# Reading the interface between a nanobody and a bacterial ferredoxin

The target is a bacterial ferredoxin, one of a family of small iron–sulfur proteins that carry electrons.

Target sequence: MATHFVTLITPEGETRLECSEDLSILDTASAHGLALPAVCRGGACSACVAKQVAGEAPDQSEQSYLSDEEVEAGYVLLCVAYARGECSFETHKTAEYLEQLAAKEV

The binding site combines a helix near the target's C-terminus with nearby loops, one of them rich in cysteine. The binder is a nanobody of 118 residues.

Starting nanobody: QVQLQESGGGLVQAGGSLRLSCAGSGRLTDDYIIAWFRQAPGKEREFVSSIDLRNDFIVYRDSVKGRFTIARDNAANAVYLQMNSLKPEDTAVYYCAALRYRGTSFYWGQGTQVTVSS

Predicted starting complex, target first:
């Protein structure tokens, strides 16, 4: 079973985890005692949103909330994101996400 | 189709408190996120706080964390923002906004002025 190093940059500091391709990044963090925001856990809300800052794009094909443009900008729903290579994310991004969503309105 | 009405703004001295209320004309069902934004003259509108009515997930802008508290009142069909330890930097028009769970467009209130004097 393939694993990848994932770096999570949280308000509390930086953590590097070895993530299986079969386990979401959120669930991997929970298994290592790192509590990350989550509500729906199904890729249908912004509670678990993070922003990718480096590395390989994760598989988040199950997500159903983010627009294509938001995914291209690096937004990731960690509850349904599966590592496919070494990658890094800034977590706890709901406030930033909602602010950018509101700013898109003319 | 929900319409929002803010109230509770006003003039207050630094260190003081105000409570803003956001009342819905239609039911604020469990599929809304209710958010407060604010805009000072010459500045971009900025996020302040939100509550997801499905599960009471709450978010605060870092600069207001510990000073502001958001809460829902189902009986009044409203969400309020308790603002304590106010600073002159908090001076702005405060807007209530609603976003459906899977929606991408906010429904905006008309805004209420908050002025914090030094």
């Amino acid at each position: 079973m393939a694993t990848h190093f994932v770096t999570l940059i949280t308000p509390e500091g930086e953590t590097r985890l070895e993530c299986s391709e079969d386990l979401s990044i959120l669930d991997t963090a929970s298994a290592h005692g790192l509590a990350l925001p989550a509500v729906c856990r199904g890729g249908a809300c912004s509670a678990c949103v993070a922003k990718q800052v480096a590395g390989e794009a994760p598989d988040q094909s199950e997500q159903s909330y983010l627009s294509d443009e938001e995914v291209e900008a690096g937004y990731v729903l960690l509850c349904v994101a599966y590592a496919r290579g070494e990658c890094s994310f800034e977590t706890h991004k709901t406030a930033e996400y909602l602010e950018q969503l509101a700013a898109k309105e003319v | 189709q929900v319409q929002l009405q803010e109230s509770g703004g006003g003039l207050v001295q630094a260190g003081g408190s105000l409570r803003l209320s956001c009342a819905g004309s239609g039911r604020l069902t469990d599929d809304y996120i209710i958010a407060w934004f604010r805009q000072a003259p010459g500045k971009e509108r900025e996020f302040v706080s939100s509550i997801d009515l499905r599960n009471d997930f709450i978010v605060y802008r870092d600069s207001v964390k510990g000073r502001f508290t958001i809460a829902r009142d189902n009986a009044a069909n409203a969400v309020y923002l308790q603002m304590n330890s106010l600073k002159p930097e908090d001076t702005a028009v405060y807007y209530c906004a609603a976003l459906r769970y899977r929606g991408t467009s906010f429904y905006w209130g008309q805004g209420t002025q908050v002025t914090v004097s030094s």

Every structure and effect described here is a model's prediction, plausible but untested by experiment. Residues are numbered sequentially along each chain, without an antibody numbering scheme. Each design changes the template, meaning the best nanobody so far, and is compared with it.

## CDR3 and the target's helix

The nanobody's S105, in CDR3, only grazes the target's E105. What does S105R do?

Result: Predicted binding is essentially unchanged, and the template stays. Arginine could pair with the glutamate, but it too makes only glancing contact.

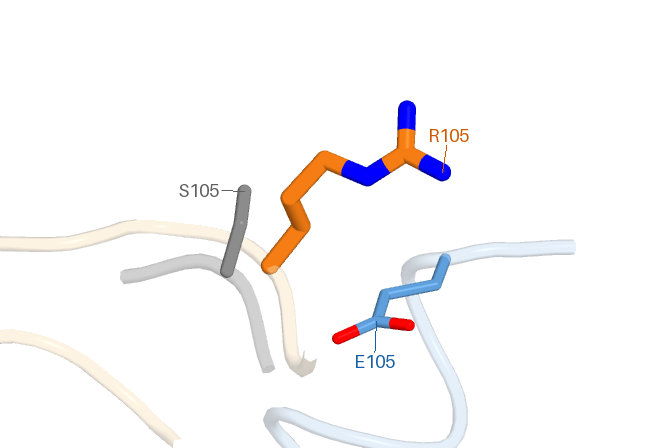
S105R beside the target's E105, with the old side chain gray, the new one orange and target residues blue. The close-ups each come from a single predicted structure, whose polar contacts are dashed; a bond that most other predictions lack is treated as absent in the text.

Next door, T104 lightly brushes the target's L101 and E105. How does an aromatic ring fare here, with T104F?

Result: Predicted binding is weaker. The ring rests against the target's Y65, and the nanobody's F57 gains contact with the target's T94. Added packing alone seems insufficient at this position.

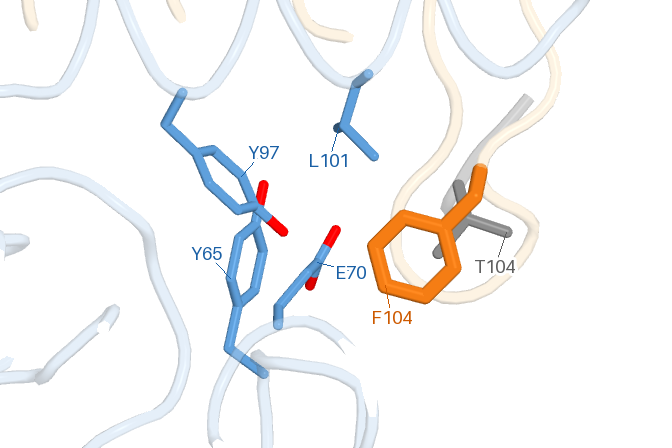
T104F with target residues Y65, E70, Y97 and L101.

F106 in CDR3 lies against the target's L101, A102 and E105, and its backbone hydrogen-bonds to that glutamate. What follows from F106L?

Result: The change is expected to reduce affinity sharply. Leucine loses the target's L101 and the backbone bond. Some contacts form elsewhere, but the salt bridge from the nanobody's R61 to the target's E99 breaks. The broad ring probably helps seat the nanobody on the helix.

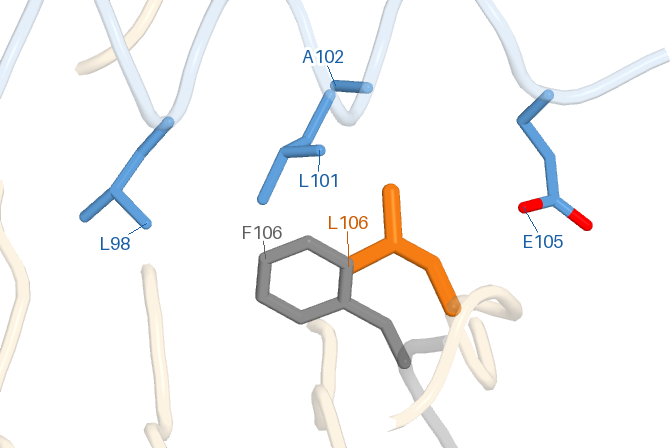
F106L with target residues L98, L101, A102 and E105.

The template still has T104 and S105, both with little target contact. What happens with T104R+S105R?

Result: Predicted binding is stronger, and this design becomes the template. R104 forms a salt bridge with the target's E70, hydrogen-bonds to Y97 and the backbone of Y65, and packs against Y65 and L101, despite the target's positive K104 nearby. R105 remains peripheral. Since S105R alone makes no clear difference, R104 likely supplies the gain.

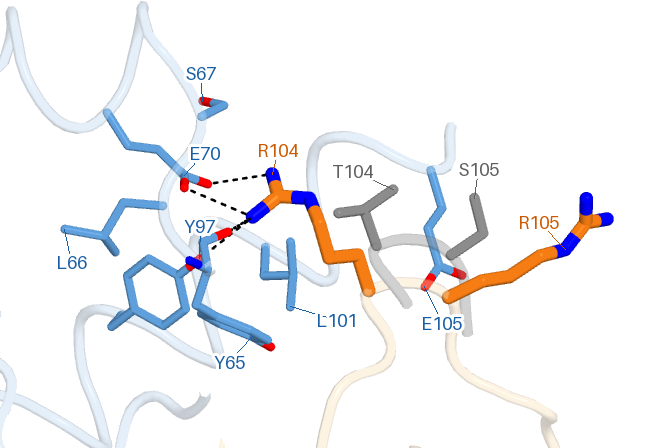
T104R+S105R with target residues including Y65, E70, Y97, L101 and E105.

In CDR3, L99 skims the target's Y65, L98 and L101, while R105 skims its E105. How does L99F+R105Q compare?

Result: Predicted binding is much weaker. F99 presses on the target's L101, and Q105 makes little contact. The nanobody's Y101, G103 and R104 lose contacts with the target's C40, Y65 and L101, respectively. The ring may displace the loop, though the two changes cannot be separated.

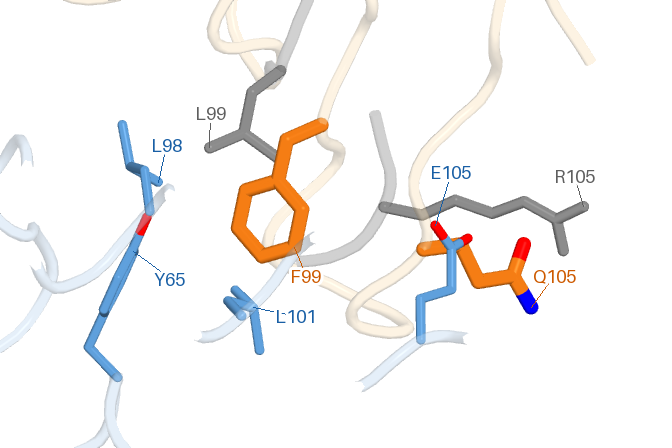
L99F+R105Q with target residues Y65, L98, L101 and E105.

## CDR2, CDR3 and the target's loops

V59 in CDR2 sits against the target's T94 and A95. What does the much larger side chain of V59W do?

Result: Expected affinity holds about level, so valine stays. Tryptophan touches the target's T94 but not A95, while the nanobody's N55 and F57 lose contact with the target's V39, and F57 with A47 too. The bulk seems tolerated without adding anything.

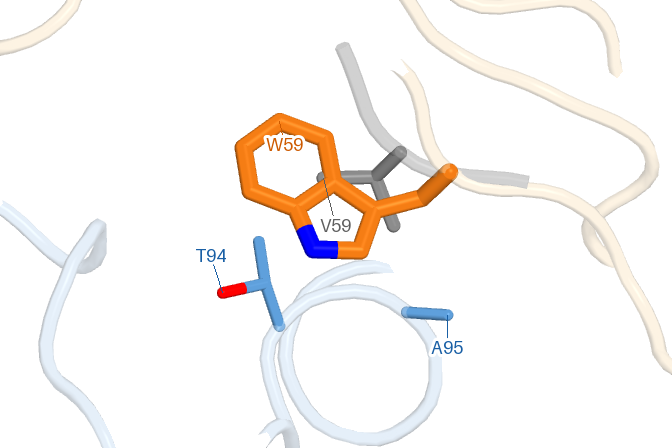
V59W with target residues T94 and A95.

The nanobody's R104 engages the target's Y65, E70, Y97 and L101, close to the target's own K104. What if R104E reverses its charge?

Result: This is expected to reduce affinity. Glutamate merely brushes the target's L101. The arginine's polar bonds vanish, as do the links from the nanobody's G103 and R61 to the target's Y65 and E99. Repulsion from the target's E70 plausibly outweighs any attraction to its lysine.

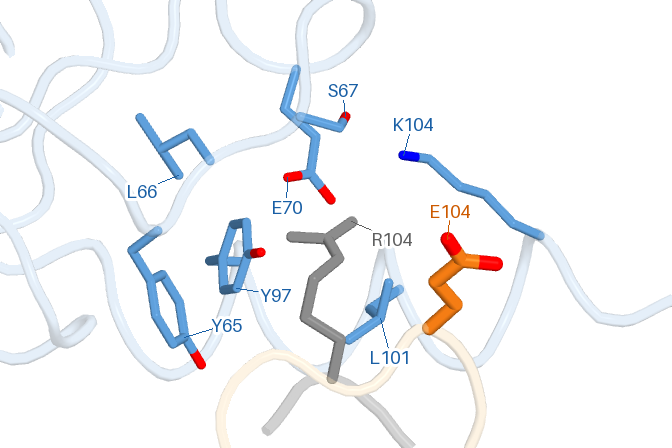
R104E with target residues including Y65, E70, Y97, L101 and K104.

R54 in CDR2 leans on the target's V39. What comes of removing its side chain with R54G?

Result: Predicted binding is weaker. Glycine has no lasting target contact, and the nanobody's Y101 and R104 stop packing on the target's C40 and Y65. Arginine's long hydrocarbon stem may cover the valine, and glycine may also loosen CDR2.

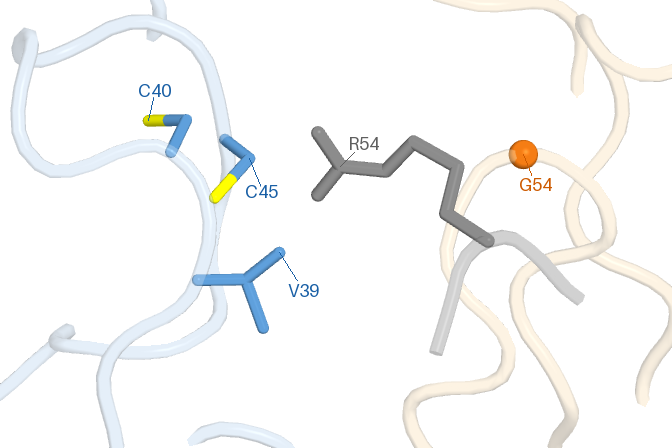
R54G with target residues V39, C40 and C45.

In CDR3, R102 rests on the target's A44, and the backbone of G103 hydrogen-bonds to its Y65. How does the more hydrophobic R102I+G103F fare?

Result: The pair is expected to reduce affinity. Neither new residue holds a steady contact, and the nanobody's Y101 and R104 lose the target's C40 and L101. The loop may change shape, but either change could be responsible.

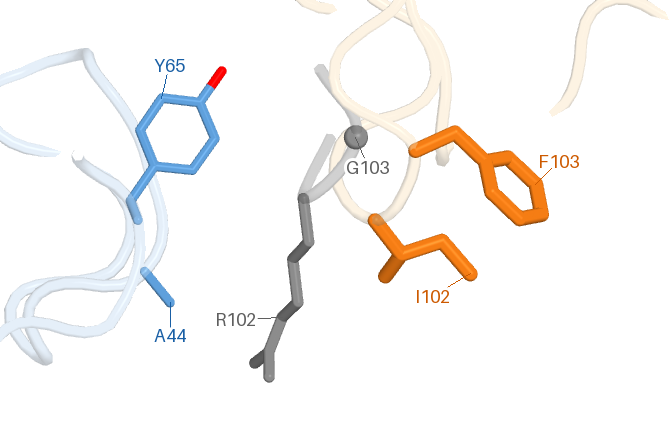
R102I+G103F with target residues A44 and Y65.

F57 in CDR2 packs against the target's P37, V39 and A47. What does the larger ring of F57W bring?

Result: Predicted binding is stronger, making this the new template. Tryptophan keeps those partners and also reaches the target's T94, although the nanobody's Y101 loses the target's C40. The wider ring probably covers this largely nonpolar patch more fully.

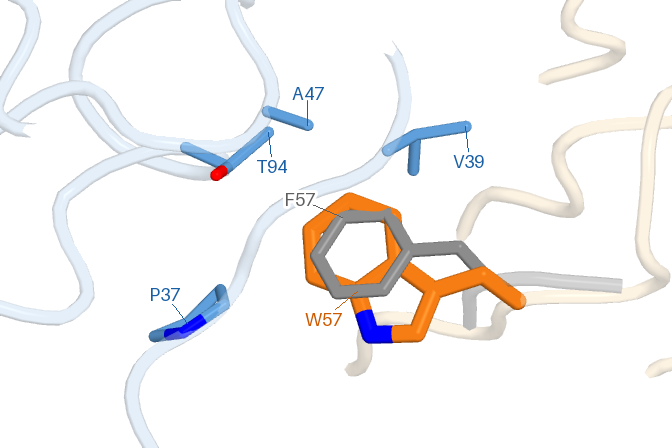
F57W with target residues P37, V39, A47 and T94.

With W57 in place, R104 still bonds to the target's Y65, E70 and Y97. What is the effect of R104D?

Result: Expected affinity falls steeply. Aspartate only grazes the target's L101, and the nanobody's R54 and G103 lose their contacts with the target's V39 and Y65. It is probably too short to replace arginine's bonds, and it carries the same charge as the target's E70.

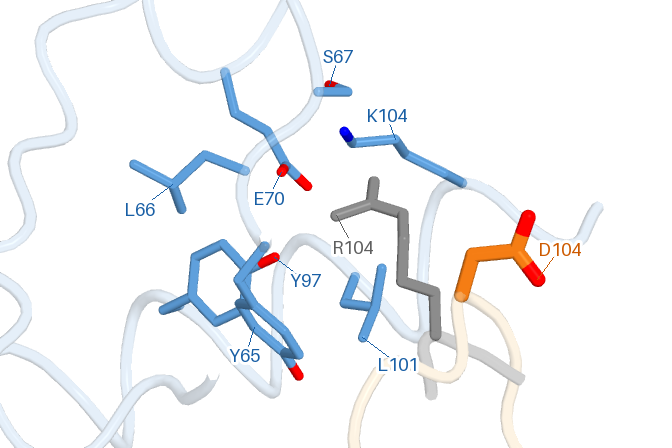
R104D with target residues including Y65, E70, Y97, L101 and K104.

In this template, the nanobody's Y101 lightly touches the target's A44, C45 and Y65. What does Y101M do?

Result: Predicted binding is weaker. Methionine brushes only the target's A44. Such faint contacts explain little, though the rigid ring may help support CDR3.

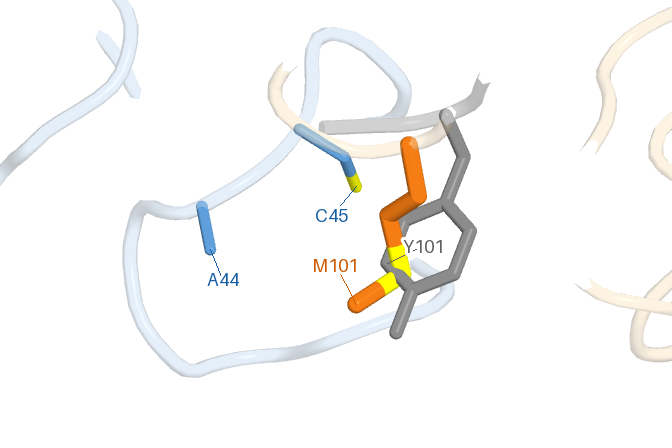
Y101M with target residues A44 and C45.

The nanobody's R104 offers both length and positive charge to the target's Y65, E70 and Y97. How does lysine compare, in R104K?

Result: Predicted binding is about the same, and arginine stays. Lysine reproduces the salt bridge, the hydrogen bonds and the packing on the target's Y65 and L101. A long, positive side chain seems to be what matters.

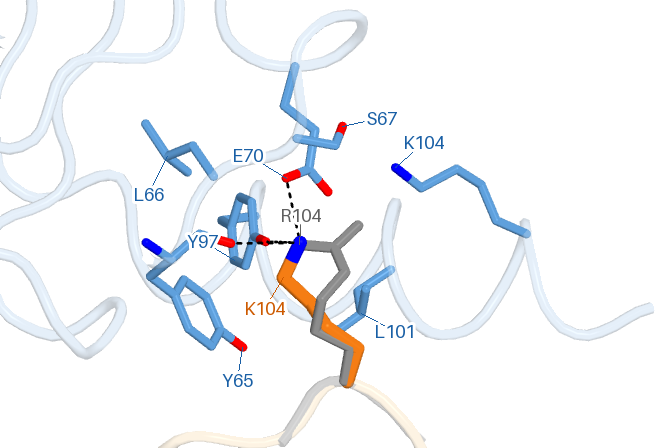
R104K with target residues including Y65, E70, Y97, L101 and K104.

Back in CDR2, V59 still touches the target's T94 and A95. What about a modest enlargement, V59L?

Result: No clear shift in affinity is expected, and the template is unchanged. Like tryptophan, leucine keeps the target's T94 and gives up A95. This position appears tolerant of different hydrophobic sizes.

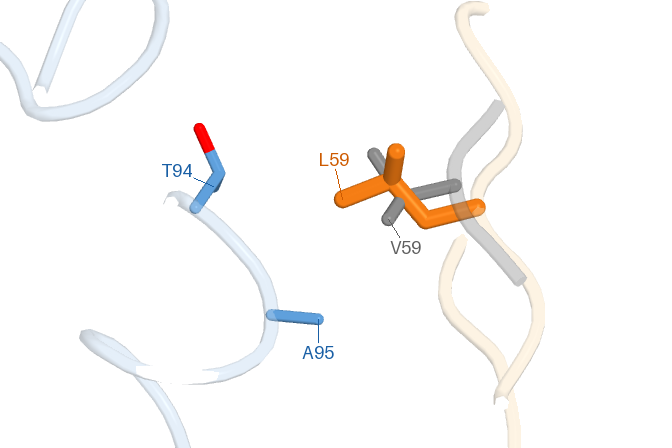
V59L with target residues T94 and A95.

N55 in CDR2 packs against the target's V39. How does N55W fare beside this nonpolar residue?

Result: The change is expected to reduce affinity. Tryptophan touches the same valine, but the nanobody's R54 no longer does. The ring may crowd out its neighbour without reaching any new surface.

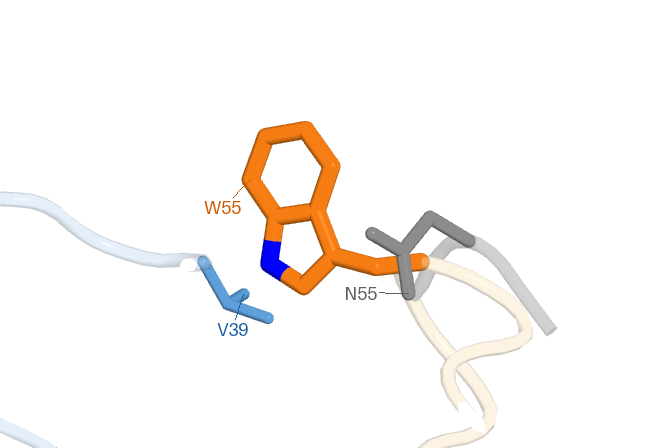
N55W with the target's V39.

The nanobody's G103 hydrogen-bonds to the target's Y65 through its backbone. What happens when G103V adds a side chain?

Result: Predicted binding is weaker. The bond survives, and the nanobody's Y101 and R102 even gain contact with the target's C40 and A44, so the contacts do not explain the loss. The loop may need a backbone shape that glycine adopts more easily.

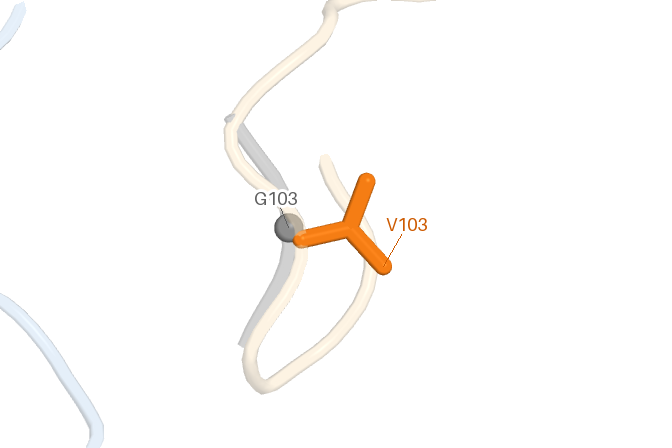
G103V, with no target residue close enough to be drawn.

R104 remains bonded to the target's Y65, E70 and Y97. What does R104T do, restoring the starting residue while keeping R105 and W57?

Result: Predicted binding is far weaker. Threonine only skims the target's L101 and E105, and the nanobody's R54 loses the target's V39. This supports crediting position 104 for the earlier paired gain, since a short, neutral side chain apparently cannot make the same bonds.

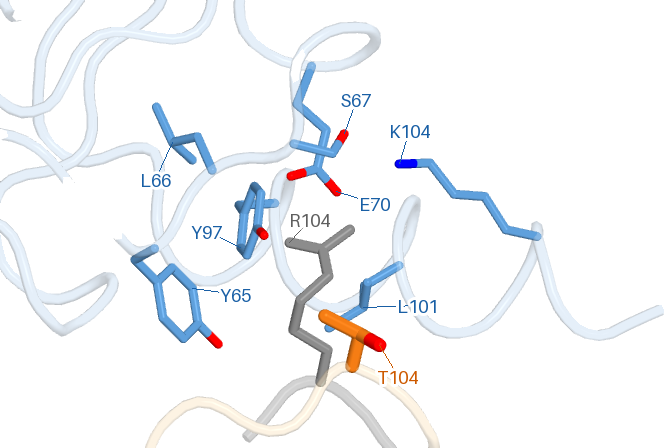
R104T with target residues including Y65, E70, Y97, L101 and K104.

D52 in CDR2 makes only faint contact with the target's V39. What follows from D52W?

Result: The change is expected to enhance affinity, and it joins the template. Tryptophan packs against the target's V39, A47 and T94. The nanobody's Y101 gains the target's V39 and C45, and R102 gains A44, while its V59 and F106 give up the target's T94 and L98. Replacing a charge with a broad ring probably suits this largely nonpolar surface.

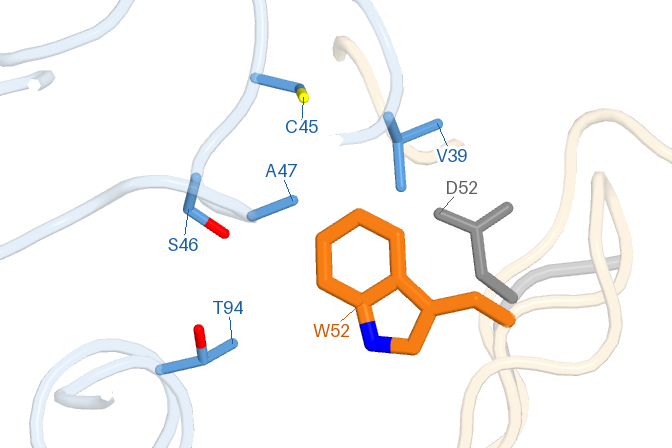
D52W with target residues V39, C45, S46, A47 and T94.

## The whole interface

The best design overall carries D52W+F57W+T104R+S105R. Its predicted binding is much stronger than that of the starting nanobody, and its interface is modelled with confidence.

Final nanobody: QVQLQESGGGLVQAGGSLRLSCAGSGRLTDDYIIAWFRQAPGKEREFVSSIWLRNDWIVYRDSVKGRFTIARDNAANAVYLQMNSLKPEDTAVYYCAALRYRGRRFYWGQGTQVTVSS

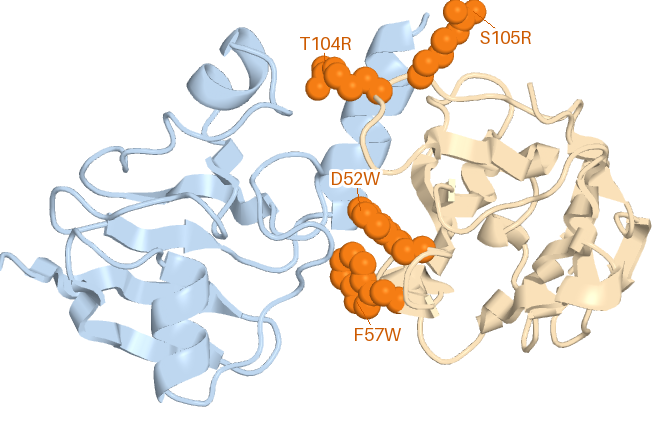
The final complex, with the target pale blue, the nanobody pale orange and the side chains that differ from the start as orange spheres.

The predictions favor a long, positive side chain at nanobody position 104, either arginine or lysine, reaching the target's E70, Y65 and Y97. They also favor tryptophans at nanobody positions 52 and 57, which together cover the target's P37, V39, A47 and T94.

Along the target's helix, they favor keeping the nanobody's F106 against L101, A102 and E105. The framework residues F37, F47, R61 and W108 also contact this helix, though none is varied here. The nanobody's R54, N55, Y101 and G103 each fare better than the replacements tried, while position 59 accepts larger hydrophobic residues and position 105 takes serine or arginine about equally.

The predictions disfavor acidic, short or purely hydrophobic side chains at nanobody position 104, leucine at 106, glycine at 54, tryptophan at 55 and valine at 103, as well as the pairs L99F+R105Q and R102I+G103F. Extra bulk seems to help where it covers more of the target's nonpolar patch while leaving the bonds made by CDR3 intact.